The target is inorganic diphosphatase from Gammaproteobacteria.

Target sequence: MIRCRPVGVLKMTDESGEDAKLVAVPHTKLSKEYDHINDVNDLPELLKAQITHFFEHYKDLEKGKWVKVDGWDNAEAAKAEIVASFERAKQK

Starting binder sequence: SEEIDVELPFPPGAKAVVIEQEVEGESNEIIVLDEVEVRFKGELLRAPLYIFKRNGLVFFIIELRPPQ

This is the structural model for those sequences.
Amino acid sequence: MIRCRPVGVLKMTDESGEDAKLVAVPHTKLSKEYDHINDVNDLPELLKAQITHFFEHYKDLEKGKWVKVDGWDNAEAAKAEIVASFERAKQK
Amino acid sequence: SEEIDVELPFPPGAKAVVIEQEVEGESNEIIVLDEVEVRFKGELLRAPLYIFKRNGLVFFIIELRPPQ
């Protein structure tokens, strides 16, 4: 079990609707190497570009599937998406 | 604070896919786990996990979509 803290969220749309990719880093009790990363703008720009590119293309070889990346959002939005996702999971 | 707990499977029952690449002289890895347990305030959900490793650091990317 790894305790993590959310720092950003990448929002996208695919053939099944809206999708969110939560970005989290290890908690300071596990490693202090992430203490300077607290929000989306603290993430290295090359890392964000790599994540964006990966999700834009990871379904390219699957027939009928597609992805449109809508953009990055901040840690507050990421935390709201966690809450919303767990609320949706409770509903049948 | 809005912290989450991520449980990695042991032994790995899900297939892990490792994608290795080099970007501007830096070694990068992407590790894909189809399903992990994610815990938040005593609640549990299962989601795909993507681990982006860059320069010895790991970044956890969790797909927040309800099961179909």

All structures and outcomes here are computed, so every statement about binding is a prediction from a modeled interface rather than a measurement.

## Variant 1: V6L/L45M/L64I

In the starting binder, the first template, V6 forms a backbone hydrogen bond with target I2, L45 lies against target S85 and F86, and L64 bonds to the backbone of target A20 while touching L22, E81, I82 and S85.

The variant ranks about the same and is set aside. The backbone bonds survive, L6 reaches target C4, and I64 loses S85. These exchanges among hydrophobic side chains probably change too little to matter.

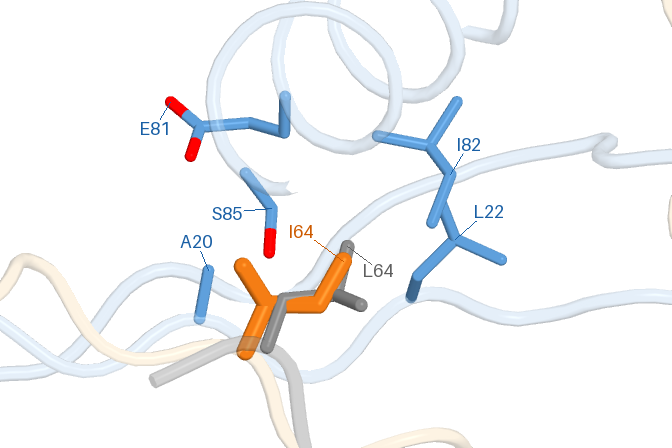
L64I with target A20, L22, E81, I82 and S85, showing the old side chain in gray, the new one in orange and the target in blue. Each close-up shows one of several predicted models, with close polar atoms joined by dashes; a bond that most other predictions lack is treated as absent in the text.

## Variant 2: E7D/E43V/L57E

Binder E7 touches target M1, E43 rests on target F86 and K90, and L57 meets target E33 and Y34.

Predicted binding is essentially unchanged, and the template stays. D7 and V43 keep the same partners, while E57 retains only target Y34, suggesting that the contact with E33 is dispensable.

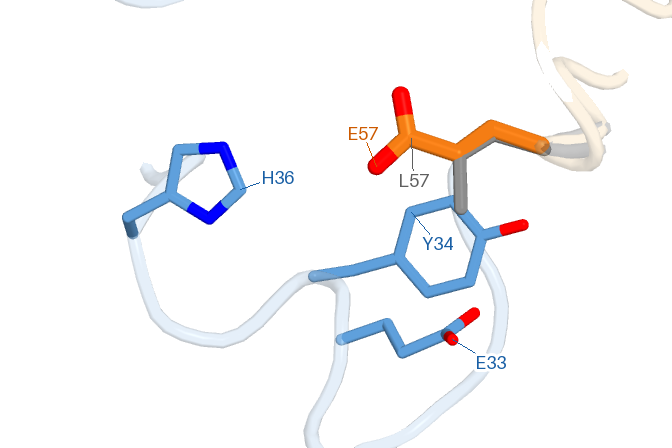
L57E with target E33, Y34 and H36.

## Variant 3: E3A/L57V/P66A

Binder E3 makes a salt bridge with target R3 and a hydrogen bond to H27. L57 contacts target E33 and Y34, and P66 leans on target R88.

There is no predicted gain or loss, so nothing is kept. A3 gives up both polar interactions and V57 loses target E33, while A66 gains a backbone bond with target E18. The changes may offset one another, or the lost contacts may be worth little.

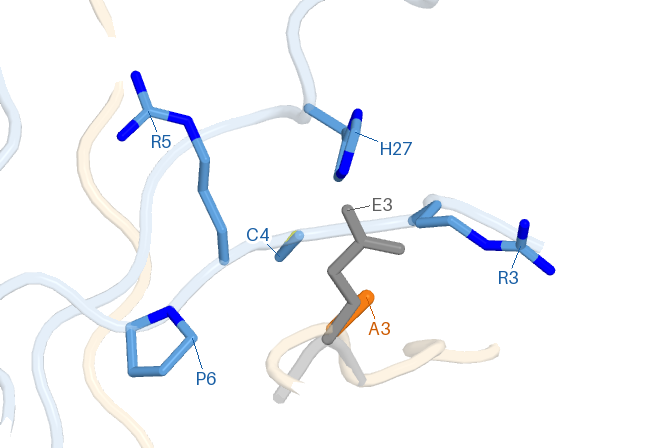
E3A with target R3, C4, R5, P6 and H27.

## Variant 4: D5E/F40L/R54L/L64V

Binder D5 pairs with target R3, F40 covers target I82, V83 and F86, and R54 lies along target L46 and L47. L64 touches target L22, E81, I82 and S85.

This combination is predicted to bind more weakly and is dropped. E5 keeps the salt bridge, but L40 loses target V83, L54 trades L46 for P44, and V64 withdraws from L22, I82 and S85. Thinner packing on the target helix bearing I82 is a possible cause, though no mutation is tested alone.

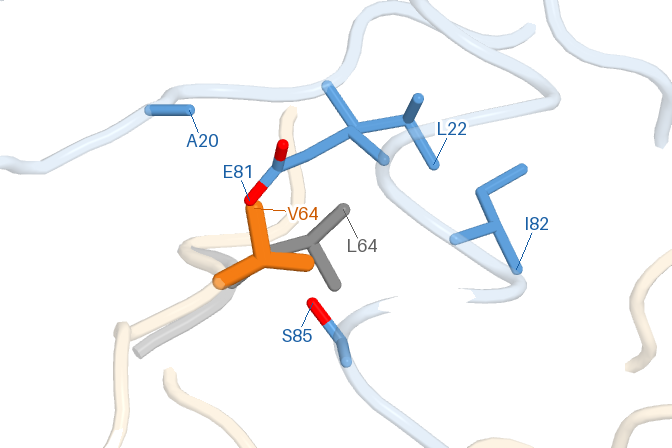
L64V with target A20, L22, E81, I82 and S85.

## Variant 5: D5T/E7D/N28V/I61V

Binder D5 supplies a salt bridge to target R3, E7 touches target M1, N28 only grazes target Q50, and I61 sits against target K21, I51 and F55.

The variant is predicted to bind more tightly and becomes the template. The salt bridge passes to D7, V28 settles on target Q50, and V61 lets go of I51. The binder's first strand also shifts register, so V6 replaces I4 as the backbone partner of target C4. Better strand pairing and the added packing could both contribute.

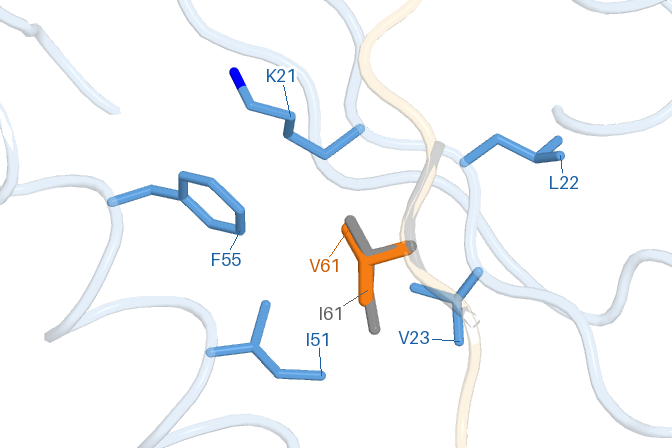
I61V with target K21, L22, V23, I51 and F55.

## Variant 6: I4V/V23I/E24K/L57A

In the new template, I4 contacts target K79 and I82, V23 target Q50, E24 target L46, and L57 target E33 and Y34.

Affinity is expected to hold steady, and the template is retained. V4 and K24 keep their partners, I23 adds target H53, and A57 still reaches Y34. Neither the charge at binder position 24 nor the bulk at 57 appears critical.

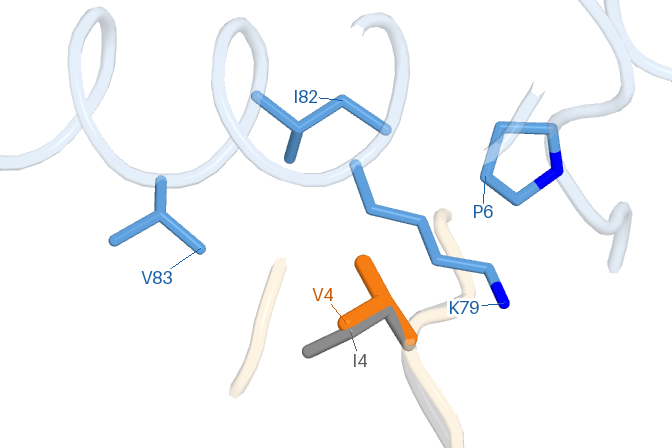
I4V with target P6, K79, I82 and V83.

## Variant 7: E24S/L45E/L64R/P66L

Binder E24 touches target L46, L45 target F86, and P66 target R88. L64 lies among target L22, E81, I82 and S85.

The result ranks level with the template and is not adopted. R64 keeps the backbone bond to target A20 and hydrogen-bonds to S85, L66 spreads over target E18, D19, A20 and E81, and E45 adds A89. Binder R65, however, loses its salt bridge to target D19, so the terminal loop seems merely to exchange contacts.

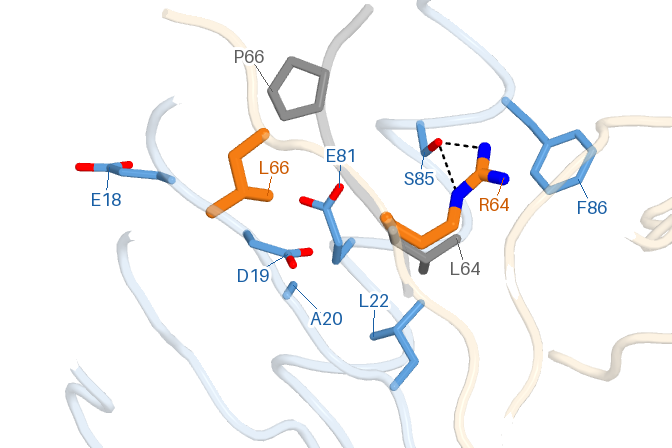
L64R/P66L with target E18, D19, A20, L22, E81, S85 and F86.

## Variant 8: L8F/P9Y/F52I

Binder L8 pairs with the backbone of target I2 and touches C4, P9 brushes target M1, and F52 contacts target Q50, I51, F54 and F55.

The predicted stability of the complex does not move, and the mutations are left behind. F8 preserves the leucine's contacts and Y9 rests on target M1. I52 leaves the target's aromatic rings for L47 and I51, which suggests that ring packing at this position is optional.

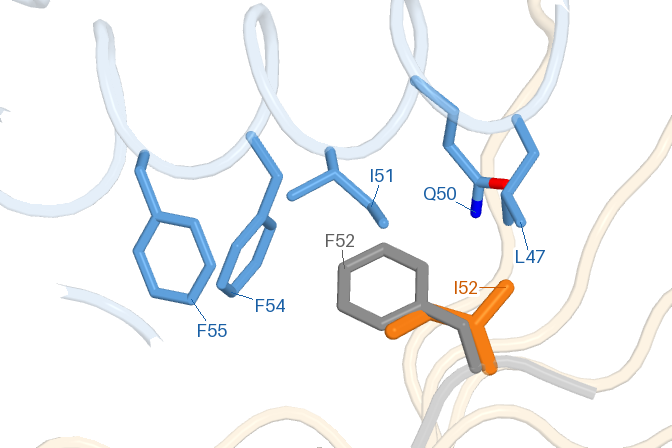
F52I with target L47, Q50, I51, F54 and F55.

## Variant 9: V58F/F60L/V61T

These mutations share one binder strand. V58 touches target P26, F60 covers target I2, C4, A24 and P26, and V61 meets target K21 and F55.

Together they are predicted to destabilize the complex, and they are rejected. F58 loses target P26, L60 loses I2 and A24 packing, and T61 brings a hydroxyl up to hydrophobic I51 and F55. The first strand also slips back to its starting register. A poorer fit across both strands is a plausible cause.

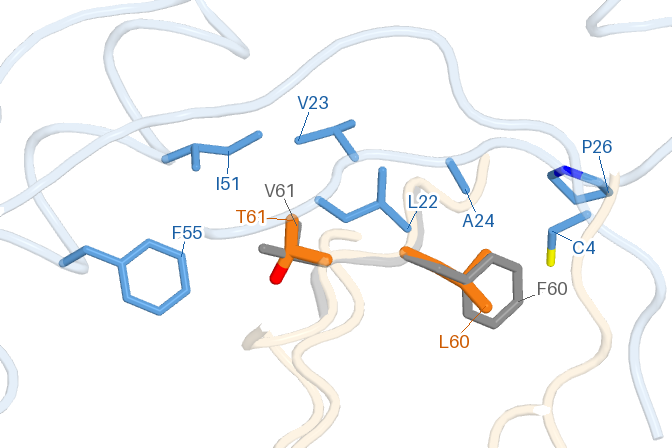
F60L/V61T with target C4, L22, V23, A24, P26, I51 and F55.

## Variant 10: V28I/F52D/L57K

Binder V28 rests on target Q50, F52 on target Q50, I51, F54 and F55, and L57 on target E33 and Y34.

The ranking is much the same, leaving the template in place. D52 touches only target L47, but K57 forms a salt bridge with target E33 and binder R54 gains a hydrogen bond to Q50. These may compensate, although the tolerance of F52I already hints that the ring contributes little.

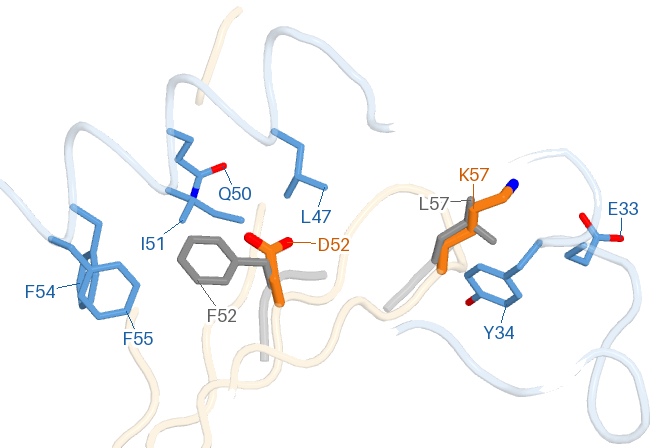
F52D/L57K with target E33, Y34, L47, Q50, I51, F54 and F55.

## Variant 11: E3K/L8K/F59Y

Binder E3 hydrogen-bonds to target H27, L8 holds target I2 and C4, and F59 sits among target V25, I37, L43 and L47.

The outcome is a predicted loss, and the variant is discarded. K3 places a positive charge near target R3, K8 has no lasting contact, and Y59 loses I37. The first strand again reverts to its earlier register. Charge repulsion and the lost anchor at binder position 8 are likely contributors, though the tyrosine cannot be excluded.

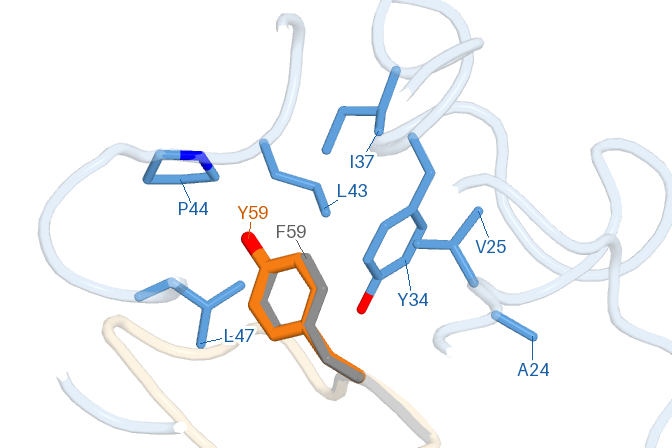
F59Y with target A24, V25, Y34, I37, L43, P44 and L47.

## Variant 12: E26K/I30Q/L44I/F60H

Binder E26 touches target L46, I30 lies on target F54, and L44 only skims target F86. F60 spans target I2, C4, A24 and P26.

These changes are expected to reduce affinity and are not kept. K26 disengages, Q30 sets a polar group against target F54, and H60 keeps its backbone bond but packs only against C4. More polar side chains on these hydrophobic surfaces may explain the result, with the share of each unknown.

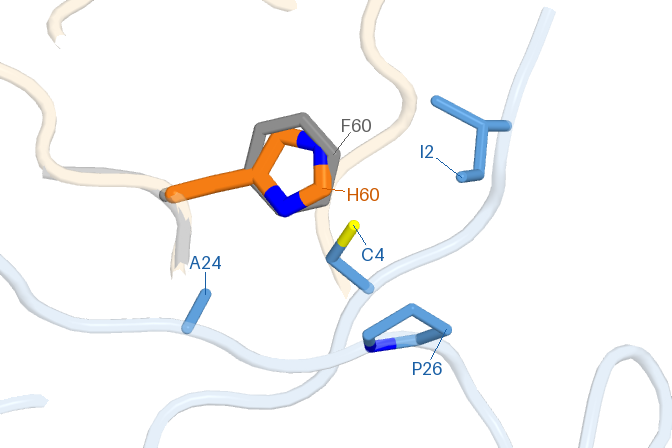
F60H with target I2, C4, A24 and P26.

## Variant 13: Q21Y/V61L/E63G

Binder Q21 is in marginal contact with target Q50, and V61 touches target K21 and F55. E63 forms a salt bridge with target K21, close to the like-charged D19.

The variant ranks worse, so the template stands. Y21 bonds to the backbone of target Q50, L61 moves onto V23, I51 and F55, and G63 loses the salt bridge and nearly all contact. Neither new residue at 61 or 63 holds target K21, and glycine may also loosen the binder strand.

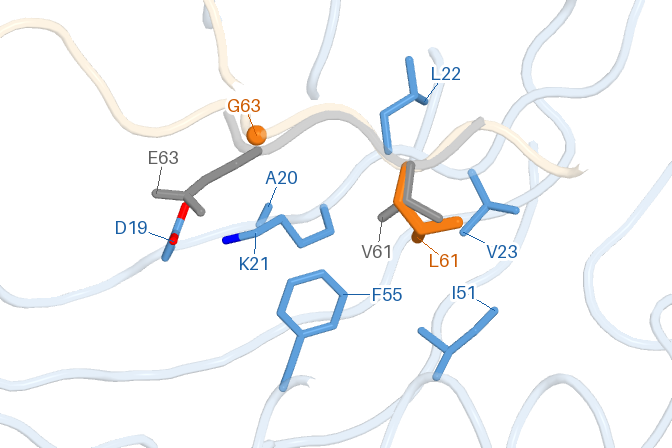
V61L/E63G with target D19, A20, K21, L22, V23, I51 and F55.

## Variant 14: L8I/P9K/L45R

Binder L8 engages target I2 and C4, P9 has only glancing contact with target M1, and L45 rests on target F86.

The set is predicted to stabilize the complex and forms the new template. I8 and K9 behave much like their predecessors, while R45 keeps target F86, adds A89 and hydrogen-bonds to S85. Arginine suits such a site, with a stem for packing and a polar tip. Isoleucine and the removal of proline could also favor the strand, so the credit is uncertain.

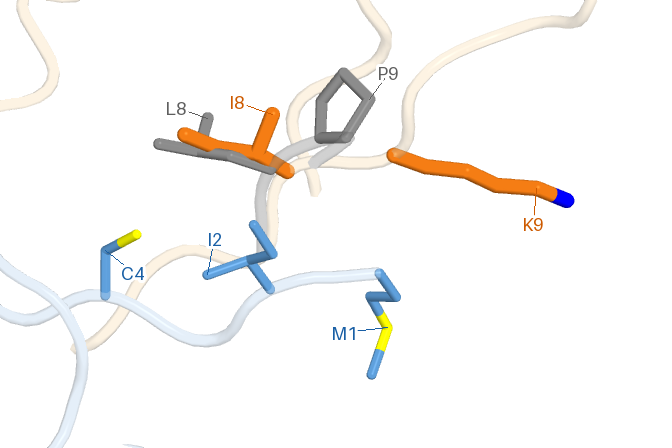
L8I/P9K with target M1, I2 and C4.

## Variant 15: S27T/F52L/E63N/R65Y

Binder S27 makes no lasting contact, F52 touches target I51, F54 and F55, and E63 touches target D19 and K21. R65 forms salt bridges with target D14 and D19 but lies near the target's positive K59.

No change in affinity is predicted, and the template carries on. L52 shifts toward target L47, and N63 still touches K21. Y65 hydrogen-bonds to target E18 and packs against D19, A20 and R88. These contacts, with relief of like-charge repulsion, may balance the lost salt bridges.

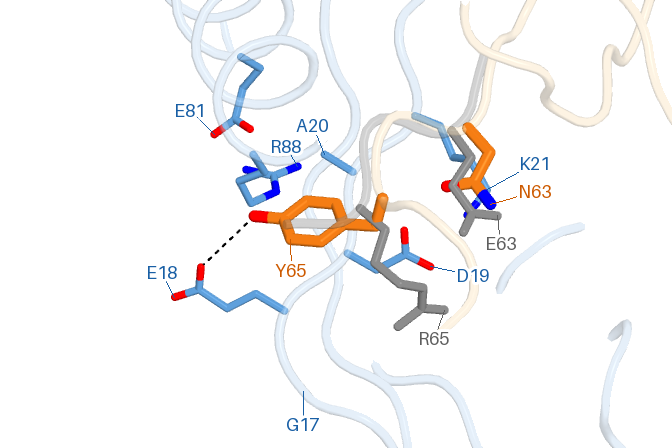
R65Y/E63N with target G17, E18, D19, A20, K21, E81 and R88.

## Variant 16: Y50F/F52I/P66E

Binder Y50 lies against target F54, F55 and Y58, F52 against target I51, F54 and F55, and P66 just reaches target R88.

This variant ranks alongside the template and goes no further. F50 keeps the aromatic cluster, so the hydroxyl seems unnecessary, and I52 again moves to target L47 and I51. E66 gains a salt bridge with target R88, perhaps offset as binder R65 loses its bridge to D19.

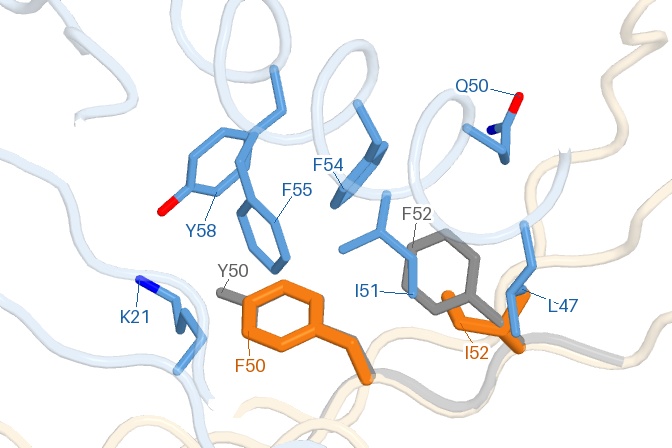
Y50F/F52I with target K21, L47, Q50, I51, F54, F55 and Y58.

## Variant 17: I8L/K9I/E43V

Binder I8 engages target I2 and C4, K9 grazes target M1, and E43 lies on target F86 and K90.

Predicted binding stays level, with no change of template. L8 and V43 keep the same partners, and I9 packs against target M1. Restoring leucine has no evident cost, which suggests that L8I was not the main source of variant 14's predicted gain.

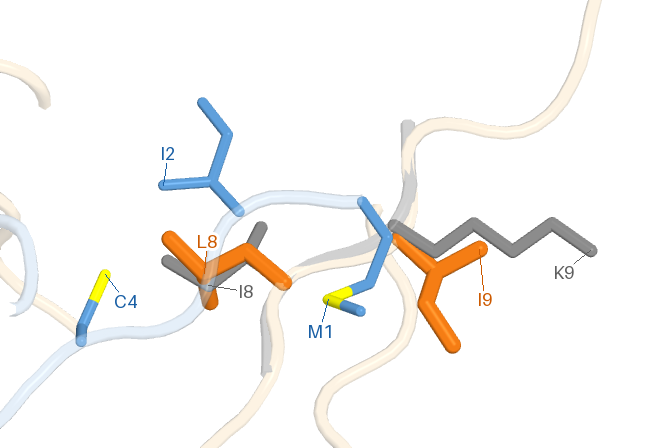
I8L/K9I with target M1, I2 and C4.

## Variant 18: V28I/F40Y/F59H/F60M

Binder V28 touches target Q50, and F40 covers target I82, V83 and F86. F59 contacts target V25, I37, L43 and L47, and F60 target I2, C4, A24 and P26.

The variant is predicted to bind about as well as the template and is passed over. I28 and Y40 preserve their contacts, but H59 retains only target L47 and M60 only its backbone bond to A24. The contacts do not explain why so much packing can go, and the result cautions against blaming these phenylalanine positions alone for earlier predicted losses.

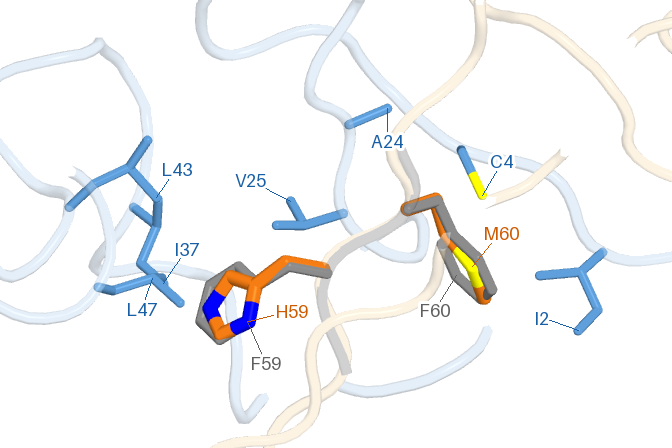
F60M/F59H with target I2, C4, A24, V25, I37, L43 and L47.

## Variant 19: E37Y/N55R/L64G

Binder E37 and N55 have no persistent contact with the target. L64 bonds to the backbone of target A20 and packs against A20, L22, E81 and I82.

The mutations are expected to enhance affinity and are carried forward. Y37 and R55 remain out of contact, while G64 sheds the leucine's packing, keeps the A20 bond and adds a backbone hydrogen bond to target R88. Since isoleucine, valine and arginine brought no predicted gain here, glycine may help by freeing the loop backbone. Indirect effects of the other mutations remain possible.

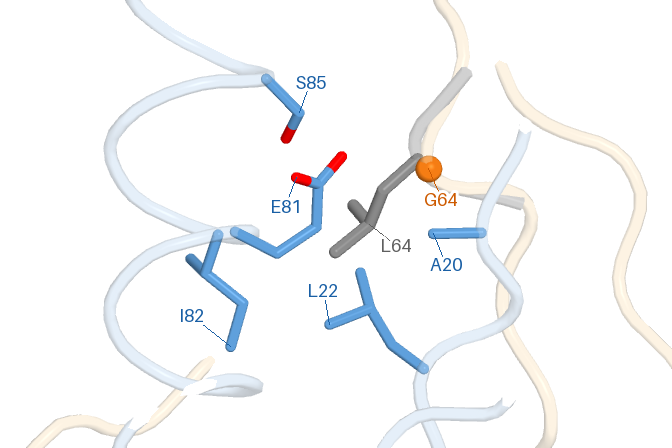
L64G with target A20, L22, E81, I82 and S85.

## What the predictions favor

The best design is variant 19, which also carries the mutations of variants 5 and 14. It ranks far better than the starting binder, and its modeled interface is a confident one.

Final binder sequence: SEEITVDIKFPPGAKAVVIEQEVEGESVEIIVLDEVYVRFKGELRRAPLYIFKRRGLVFFVIEGRPPQ

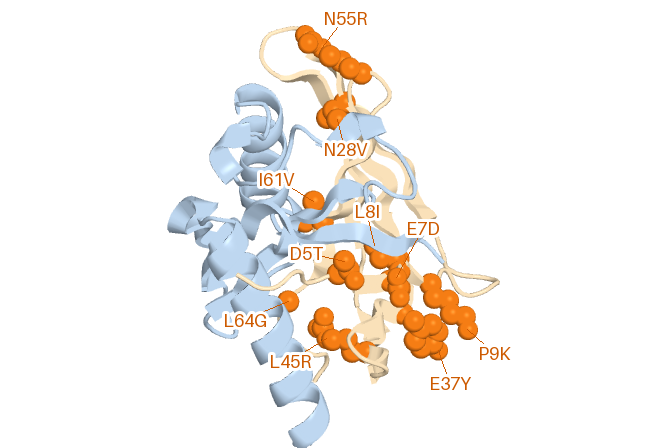
The final complex, with the target in pale blue, the binder in pale orange and side chains that differ from the start as orange spheres.

The predictions favor a binder that pairs with the target's strands. Binder V6 and I8 bond to the backbone of target C4 and I2, while F60, I62 and G64 bond to target A24, L22 and A20. Position 8 suits a hydrophobic side chain, 61 a compact valine, and 64 glycine.

Around this framework, the modeled interface uses aromatic rings at binder 40, against target I82, V83 and F86, and at 50, against target F54, F55 and Y58. Nonpolar residues at binder 28 and 30 cover target Q50 and F54. F59 and F60 pack broadly, though one variant replaces both without predicted cost. Arginine at 45 suits the surface around target F86, and position 63 appears to want a side chain that reaches target K21. Binder positions 24, 43, 52 and 57 accept varied chemistry.

The changes to avoid are known only from combinations that rank worse. They include lysine at binder 3, 8 or 26, polar residues at 30 or 61, leucine at 40 or 61, leucine or histidine at 60, and glycine at 63. Extra contacts alone do not assure a predicted gain, and the favored designs add theirs while keeping the strands paired.